# Editing a nanobody against a Planococcus DUF3168 protein

Our target is a DUF3168 domain-containing protein from Planococcus.

Here is its sequence: MKEVEHLTTNLIPTVELQKAVYQKLSAHYTTYDLRPPNAQFPYILIGEDVTVDNLTKGDKRTTHNLTIHTFSQSTKSLESKTMNHLVKESLLNDLELSGFYVDLNKLSMMMTTKEEETDGAIHHGIIQFDITIREK

And here is our starting nanobody, numbered sequentially rather than by an antibody scheme: QVQLVESGGGLVQAGGSLRLSCAASRSTYTIMLMGWYRQAPGKQRELVADIFKSGRAGYADSVKGRFTIARDNAKNTAYLQMNSLKPEDTAVYYCNAAFFSSSRPSLWGQGTQVTVSS

Predicted starting complex, target first:
Amino acid sequence: MKEVEHLTTNLIPTVELQKAVYQKLSAHYTTYDLRPPNAQFPYILIGEDVTVDNLTKGDKRTTHNLTIHTFSQSTKSLESKTMNHLVKESLLNDLELSGFYVDLNKLSMMMTTKEEETDGAIHHGIIQFDITIREK
Amino acid sequence: QVQLVESGGGLVQAGGSLRLSCAASRSTYTIMLMGWYRQAPGKQRELVADIFKSGRAGYADSVKGRFTIARDNAKNTAYLQMNSLKPEDTAVYYCNAAFFSSSRPSLWGQGTQVTVSS
Repeated sequence: MKEVEHLTTNLIPTVELQKAVYQKLSAHYTTYDLRPPNAQFPYILIGEDVTVDNLTKGDKRTTHNLTIHTFSQSTKSLESKTMNHLVKESLLNDLELSGFYVDLNKLSMMMTTKEEETDGAIHHGIIQFDITIREK
Repeated sequence: QVQLVESGGGLVQAGGSLRLSCAASRSTYTIMLMGWYRQAPGKQRELVADIFKSGRAGYADSVKGRFTIARDNAKNTAYLQMNSLKPEDTAVYYCNAAFFSSSRPSLWGQGTQVTVSS
């Protein structure tokens, strides 16, 4: 095990958080960080990461309000409900980042909206997390 | 290697019942979600029922009140009890399992045929 030379200070909190979130979600649903023009339902979109530095006590911590979007085009609400709960369970459990500890991770908001479209209703889930990470 | 082993399919008369089982072999990884999809000839695969480790279950509208999903977490096994079967329930049924770990992709079973004759 050769870890000493890999303790690097060049890791970027928002980048490492997005990588970990992508790995967790893409195992189960098509997942994008930038929606392509012809995205096929169902899919997940990793949305905004609003980041605030924690300036107390010299700790190298950042707090992230992360938004995840789910999209399902179906007359069946089960798919949307399953996607939203899966996002919640996937990100609240065993979320690990290279070079960081996850000190706090909680769901801050979950909602669903429905849009009528020519090809059927689109269920749009919005799930937000507050995640505090600290440099190892 | 973790595998899903499905059983319980077959031929049944309309109004009859079948029980599907899906067992995950020798997994050291916790299964977050287990469920069944089905695919009839010429149709897209659709989610029928699923159940989270917590016991939270969901059902497609077309099967509510007729199908019941359950899981035995100690055995890594899910069961789909299918009652009041209709010819439109005829399909290949596929089990799916999703893990908490990001290092384990979702797994699919090989599929089991369910045929409901009128």

Every structure and outcome that follows is a model's prediction, and none has been checked by experiment.

## CDR2 and the base of CDR3

We begin with R56K, in the binder's CDR2, which is predicted to weaken binding sharply. R56 rests against the target's H85, and with lysine there the model finds no reliable placement for the nanobody. Lysine keeps the positive charge but lacks arginine's flat guanidinium group, although the contacts do not tell us why that should cost so much. The starting design remains the current lead.

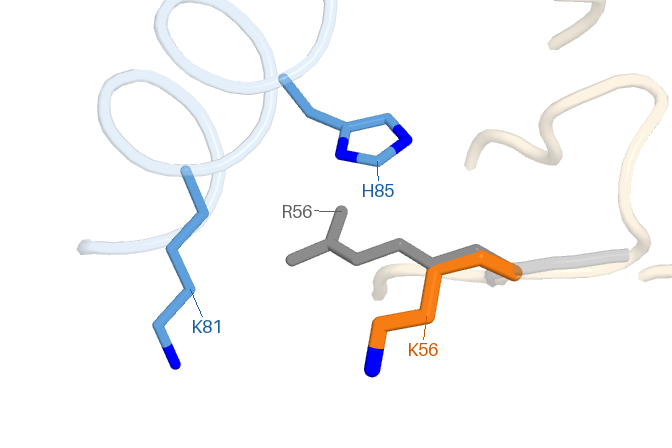
R56K is overlaid on the earlier pose near target K81 and H85, with the old side chain in gray, the new one in orange and target residues in blue. In every panel, a dashed line is a polar contact in that particular model; only those that persist from model to model count as bonds in the text.

Next comes A98E, at the base of CDR3, and it is predicted to be severely damaging. The small alanine sits against H28 on a target helix, while the glutamate candidate has no dependable bound structure. Perhaps a longer, negatively charged side chain is a poor match for this spot.

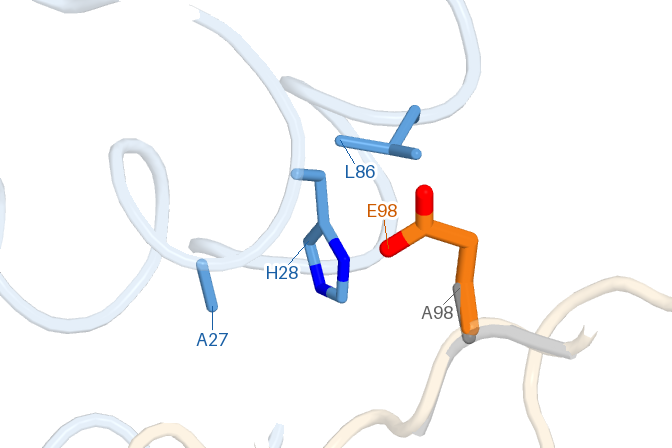
A98E is laid onto the earlier pose beside target A27, H28 and L86.

Back in CDR2, D50E is predicted to weaken binding greatly. The binder's D50 makes a hydrogen bond to the target's T82, and after the edit the docking becomes uncertain. Glutamate offers the same charge with one more methylene, so we can infer that reach matters here.

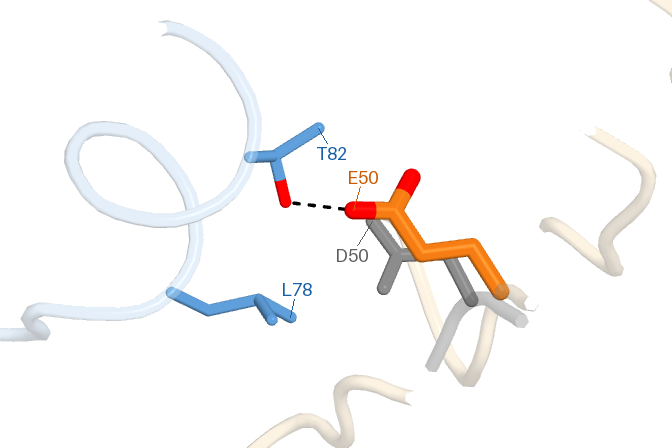
D50E appears with target L78 and T82.

## Across the three loops

Now we combine M32Q in CDR1, D50E and R56L in CDR2, and A98V in CDR3. This candidate is predicted to be highly damaging. In the current lead, M32 lies against target H28, L86 and E89, and glutamine would put a polar amide in place of its greasy tip. The other edits change the side chains facing target T82, H85 and H28. No trustworthy complex emerges, and we cannot divide the blame, though D50E is harmful even alone.

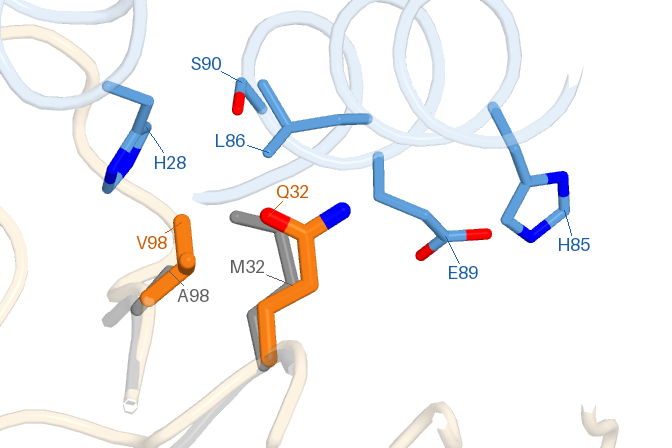
M32Q and A98V are superimposed on the earlier pose among target H28, H85, L86, E89 and S90.

With S102D, in CDR3, binding is predicted to be much weaker. The serine nestles against target Q23 and K24. You might expect an aspartate to welcome a nearby lysine, but the model cannot settle on a binding mode. Proximity does not guarantee a salt bridge, and the charge may cost more to strip of water than it earns back.

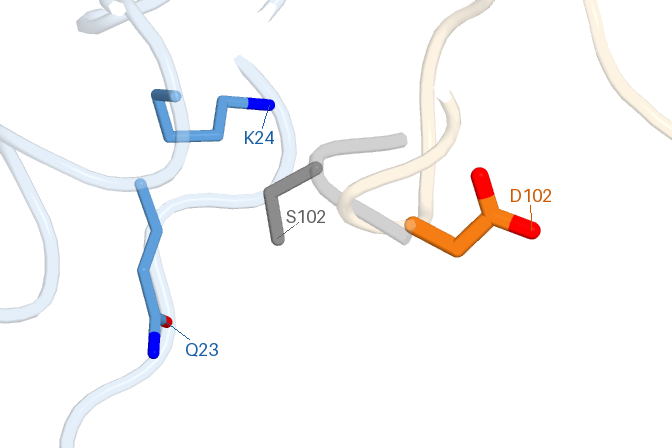
S102D is placed on the earlier pose next to target Q23 and K24.

Take M32A, D50K, F52Y and S102G together, and the prediction is a large weakening of binding. This set shortens the CDR1 methionine, reverses the charge facing target T82 and removes the serine side chain. It also adds a hydroxyl to the binder's F52, a CDR2 ring that lies across target H85, L86 and E89. With no credible new structure, any of these could be responsible.

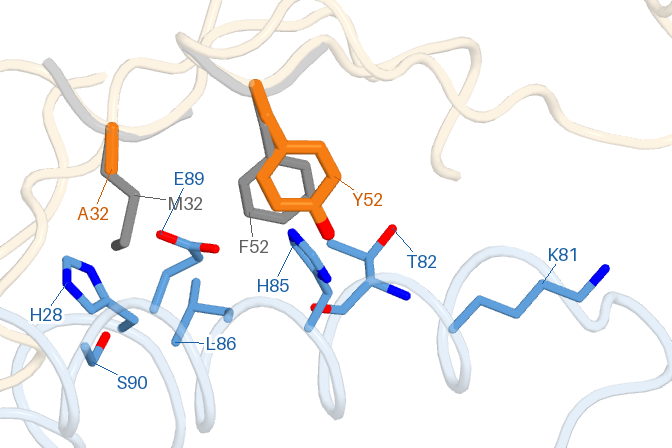
F52Y and M32A are overlaid on the earlier pose with target H28, K81, T82, H85, L86, E89 and S90.

## Against the target's helices

What about G58F, in CDR2? It is predicted to be very damaging. The glycine only grazes target L78, and the phenylalanine candidate cannot be positioned with any assurance. A plausible reading is that this stretch of the binder runs too close to the helix to admit a large ring.

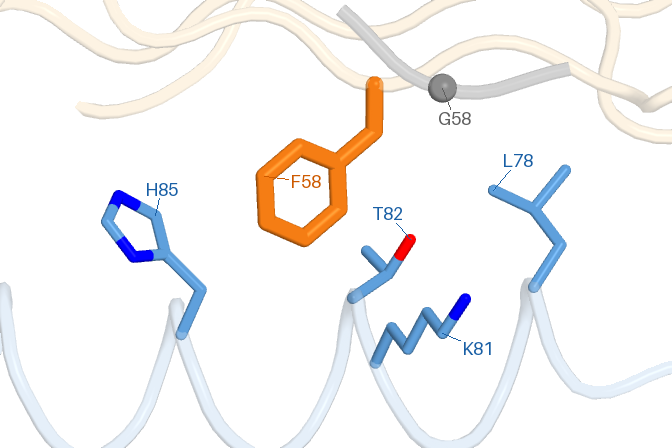
G58F is shown with target L78, K81, T82 and H85.

In CDR1, M32W is predicted to weaken binding substantially. Methionine is flexible and can adapt to the surface formed by target H28, L86 and E89. Tryptophan is also hydrophobic, but it is broad and rigid. It may simply not fit, although the resulting complex is too uncertain to show us a clash.

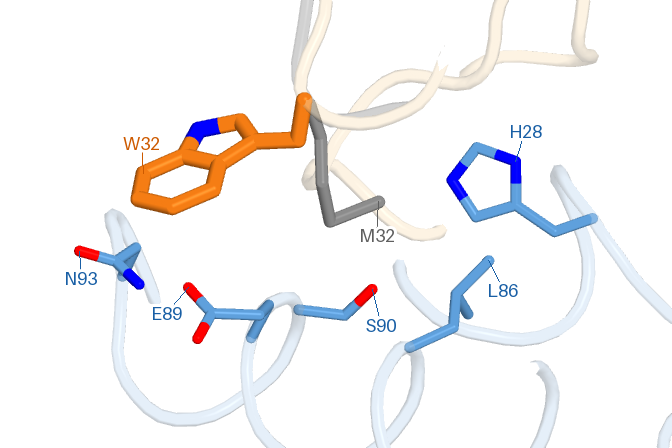
M32W is set onto the earlier pose amid target H28, L86, E89, S90 and N93.

The CDR3 edit A98Y is predicted to do heavy damage. A methyl group against target H28 becomes a bulky aromatic ring, and we lose any convincing bound arrangement. Tyrosine can stack with histidine, but it needs room and a suitable angle, which this site may not offer.

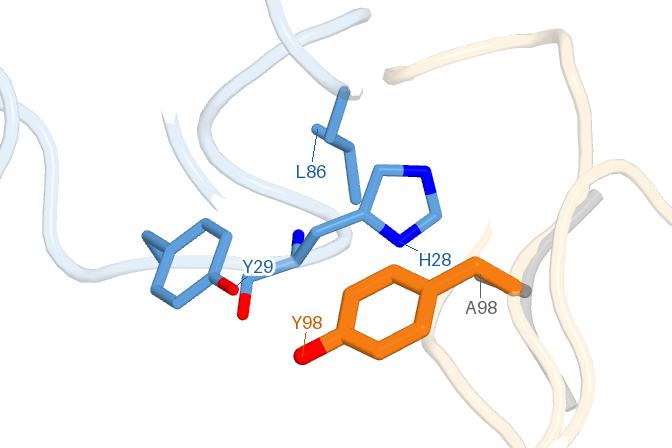
A98Y is laid over the earlier pose near target H28, Y29 and L86.

Turning to CDR2, Y59R is predicted to strengthen binding. The tyrosine only brushes target L78, and so does the arginine. We have traded an aromatic ring for a flexible, positive side chain at the rim of the interface, but the contacts do not explain the gain. This candidate becomes the current lead, and we carry R59 forward.

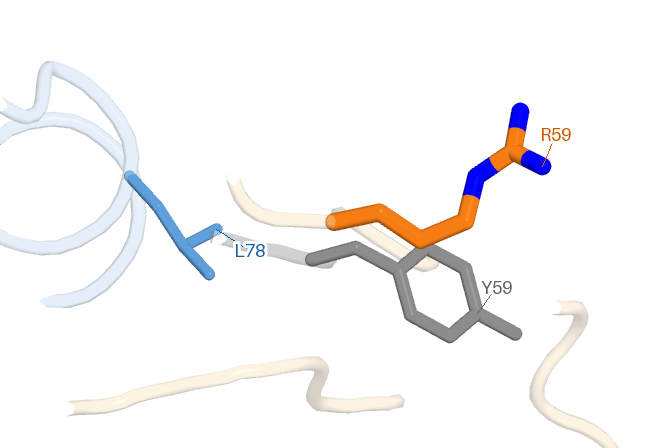
Y59R is seen beside target L78.

## The patches around target K24, H28 and H85

On that background we try F100Y, in CDR3, and it is predicted to weaken binding markedly. The binder's F100 hydrogen-bonds to target K24 through the backbone and leans on target N93. Tyrosine adds only a hydroxyl, yet the model no longer places the nanobody reliably. The old contacts offer no clear reason, and the current lead keeps its phenylalanine.

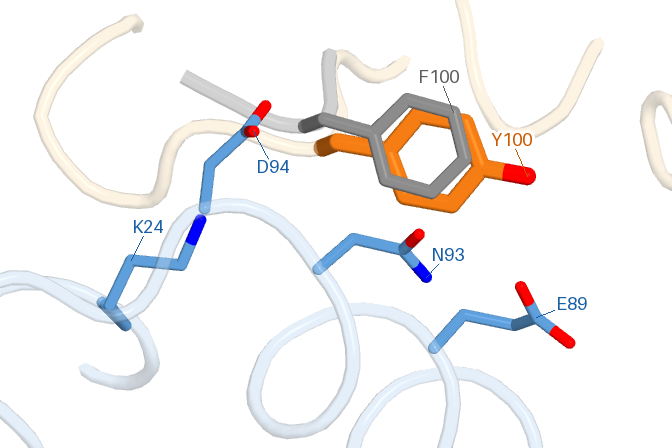
F100Y is overlaid on the earlier pose with target K24, E89, N93 and D94.

Nearby in CDR3, A98K is predicted to be advantageous. In the current lead the alanine hardly reaches target H28, whereas lysine settles against it. Its slender, flexible chain may fill space that a tyrosine ring cannot, and the contrast with glutamate suggests that the charge at the tip matters too. The current lead now carries both R59 and K98.

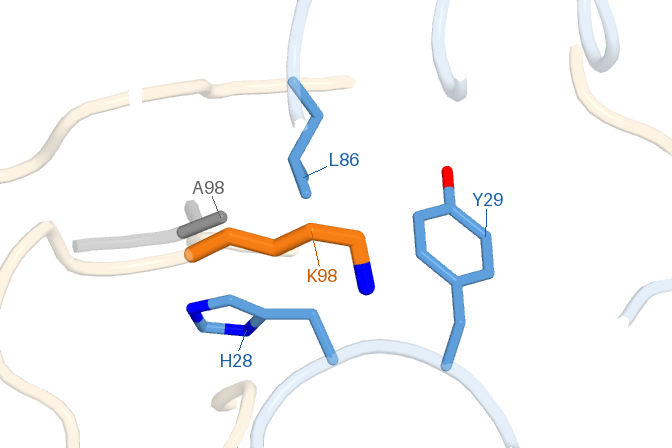
A98K is drawn with target H28, Y29 and L86.

Then R56V, in CDR2, is predicted to be tolerated, leaving binding about the same. Valine rests against target H85 just as arginine does, so in this background neither length nor positive charge seems necessary. That leaves the R56K result unexplained, though remember that it comes from a design without R59 and K98. The current lead stays as it is.

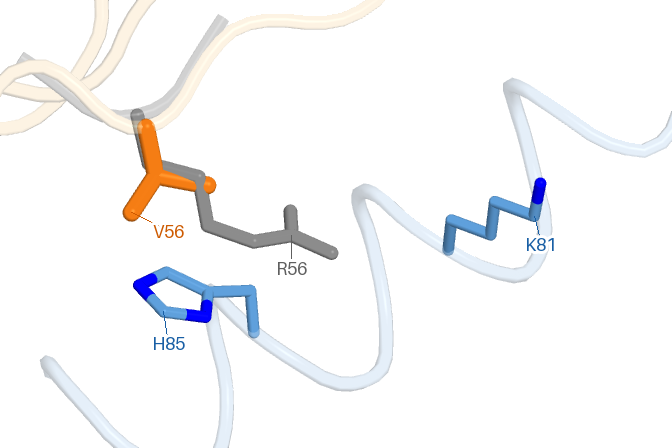
R56V appears alongside target K81 and H85.

## Where CDR2 and CDR3 meet the target

Our next candidate combines G58L, R59Y, K98A and F100G, and is predicted to weaken binding drastically. It undoes both accepted edits, adds bulk near target L78, and removes the ring that lies against target E89 and N93. Glycine could in principle keep the backbone hydrogen bond to target K24, but it may also loosen CDR3. We get no reliable complex and cannot single out a cause.

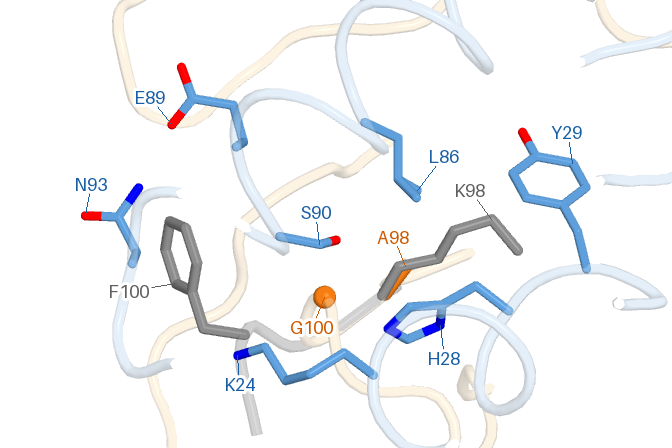
F100G and K98A are superimposed on the earlier pose with target K24, H28, Y29, L86, E89, S90 and N93.

By itself, G58L is predicted to weaken binding, though less severely. Where glycine skims target L78, leucine presses against L78, K81 and T82. The binder's framework residue L47 also gains contact with T82, but its F100 loses contact with target E89. Added bulk may shift the nanobody at the expense of CDR3, which would fit the phenylalanine result at 58. So touching more of the target locally need not help overall, and we keep the glycine.

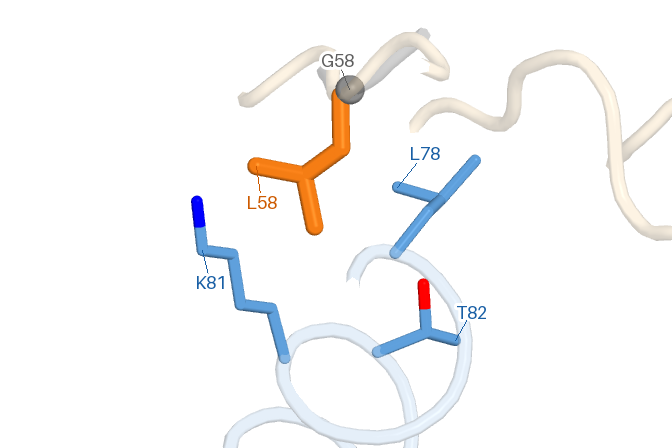
G58L is shown next to target L78, K81 and T82.

At the base of CDR3, K98Q is predicted to be strongly damaging. The lysine lies along target H28, while the glutamine candidate has no well-defined docking. Glutamine is flexible too, but shorter and neutral. Taken with alanine, glutamate and tyrosine, this suggests a preference for lysine's reach, its charge or both, although we see no salt bridge. K98 stays.

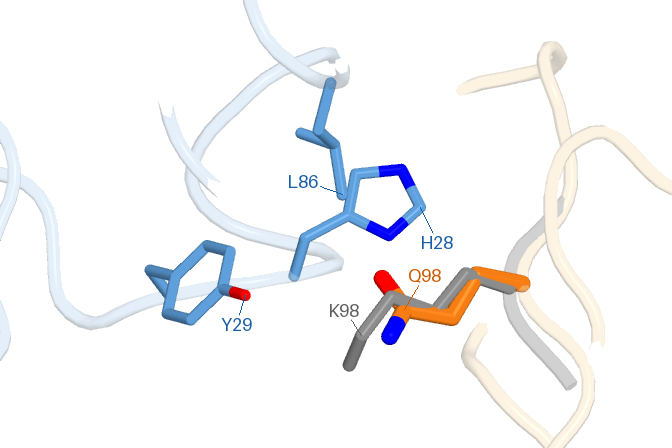
K98Q is placed on the earlier pose by target H28, Y29 and L86.

Now consider S54D and R56V in CDR2, together with F100Y and S106N in CDR3. This combination is predicted to strengthen binding, and it becomes the current lead. S54 scarcely meets target H85, but D54 hydrogen-bonds to it, at the price of sitting near the negative charge of target E89. V56 preserves the packing against H85.

In CDR3, Y100 retains the backbone bond to target K24 and the packing against E89 and N93, and adds a hydrogen bond to E89. N106 maintains the hydrogen bond that serine makes to target H28. Elsewhere, the binder's framework K64 comes near target K81, another possible repulsion.

The new hydrogen bonds may outweigh those like charges, but no single edit can take the credit. Notice that R56V alone is predicted to be neutral, and F100Y alone, in a design without K98, very damaging. What an edit does appears to depend on the residues around it.

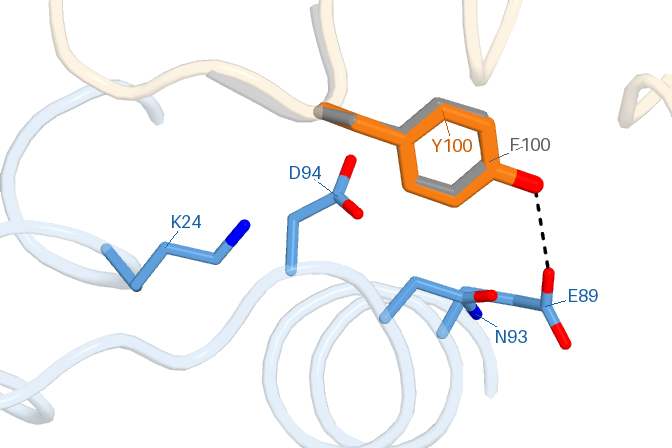
F100Y is shown with target K24, E89, N93 and D94.

## The interface as a whole

That candidate is our best overall, and it is predicted to bind far more strongly than the starting nanobody. It carries S54D, R56V, Y59R, A98K, F100Y and S106N.

Here is its sequence: QVQLVESGGGLVQAGGSLRLSCAASRSTYTIMLMGWYRQAPGKQRELVADIFKDGVAGRADSVKGRFTIARDNAKNTAYLQMNSLKPEDTAVYYCNAKFYSSSRPNLWGQGTQVTVSS

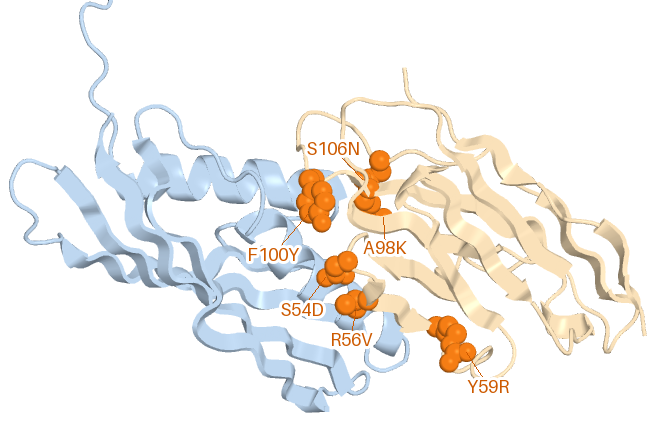
The whole final complex has the target in pale blue and the binder in pale orange, with side chains that differ from the start as orange spheres.

So what does this target want? The predictions favor a binder that covers its helical surface around H28 and from L78 to E89 with closely fitted side chains. On the binder, that means a flexible hydrophobic M32 and an aromatic F52 against target L86 and E89, with framework L47 against target L78. It also means a short acid at 50 to hydrogen-bond with target T82. At target H85, the best design pairs a hydrogen-bonding aspartate at 54 with packing from 56, where either valine or arginine can make the contact.

In CDR3, the predictions favor surrounding target H28 with a long, positive lysine at 98, a backbone hydrogen bond from F99 and a small polar side chain at 106. Position 100 offers an aromatic ring to target E89 and N93, with tyrosine favored only in the combination we have just seen. At the rim in CDR2, arginine is preferred to tyrosine at 59, for reasons the contacts leave open.

As for what to avoid, the predictions argue against bulk at binder position 58, tryptophan at 32 and a longer acid at 50. They also disfavor glutamate, glutamine or tyrosine at 98 and, at least in the starting background, lysine at 56 or aspartate at 102.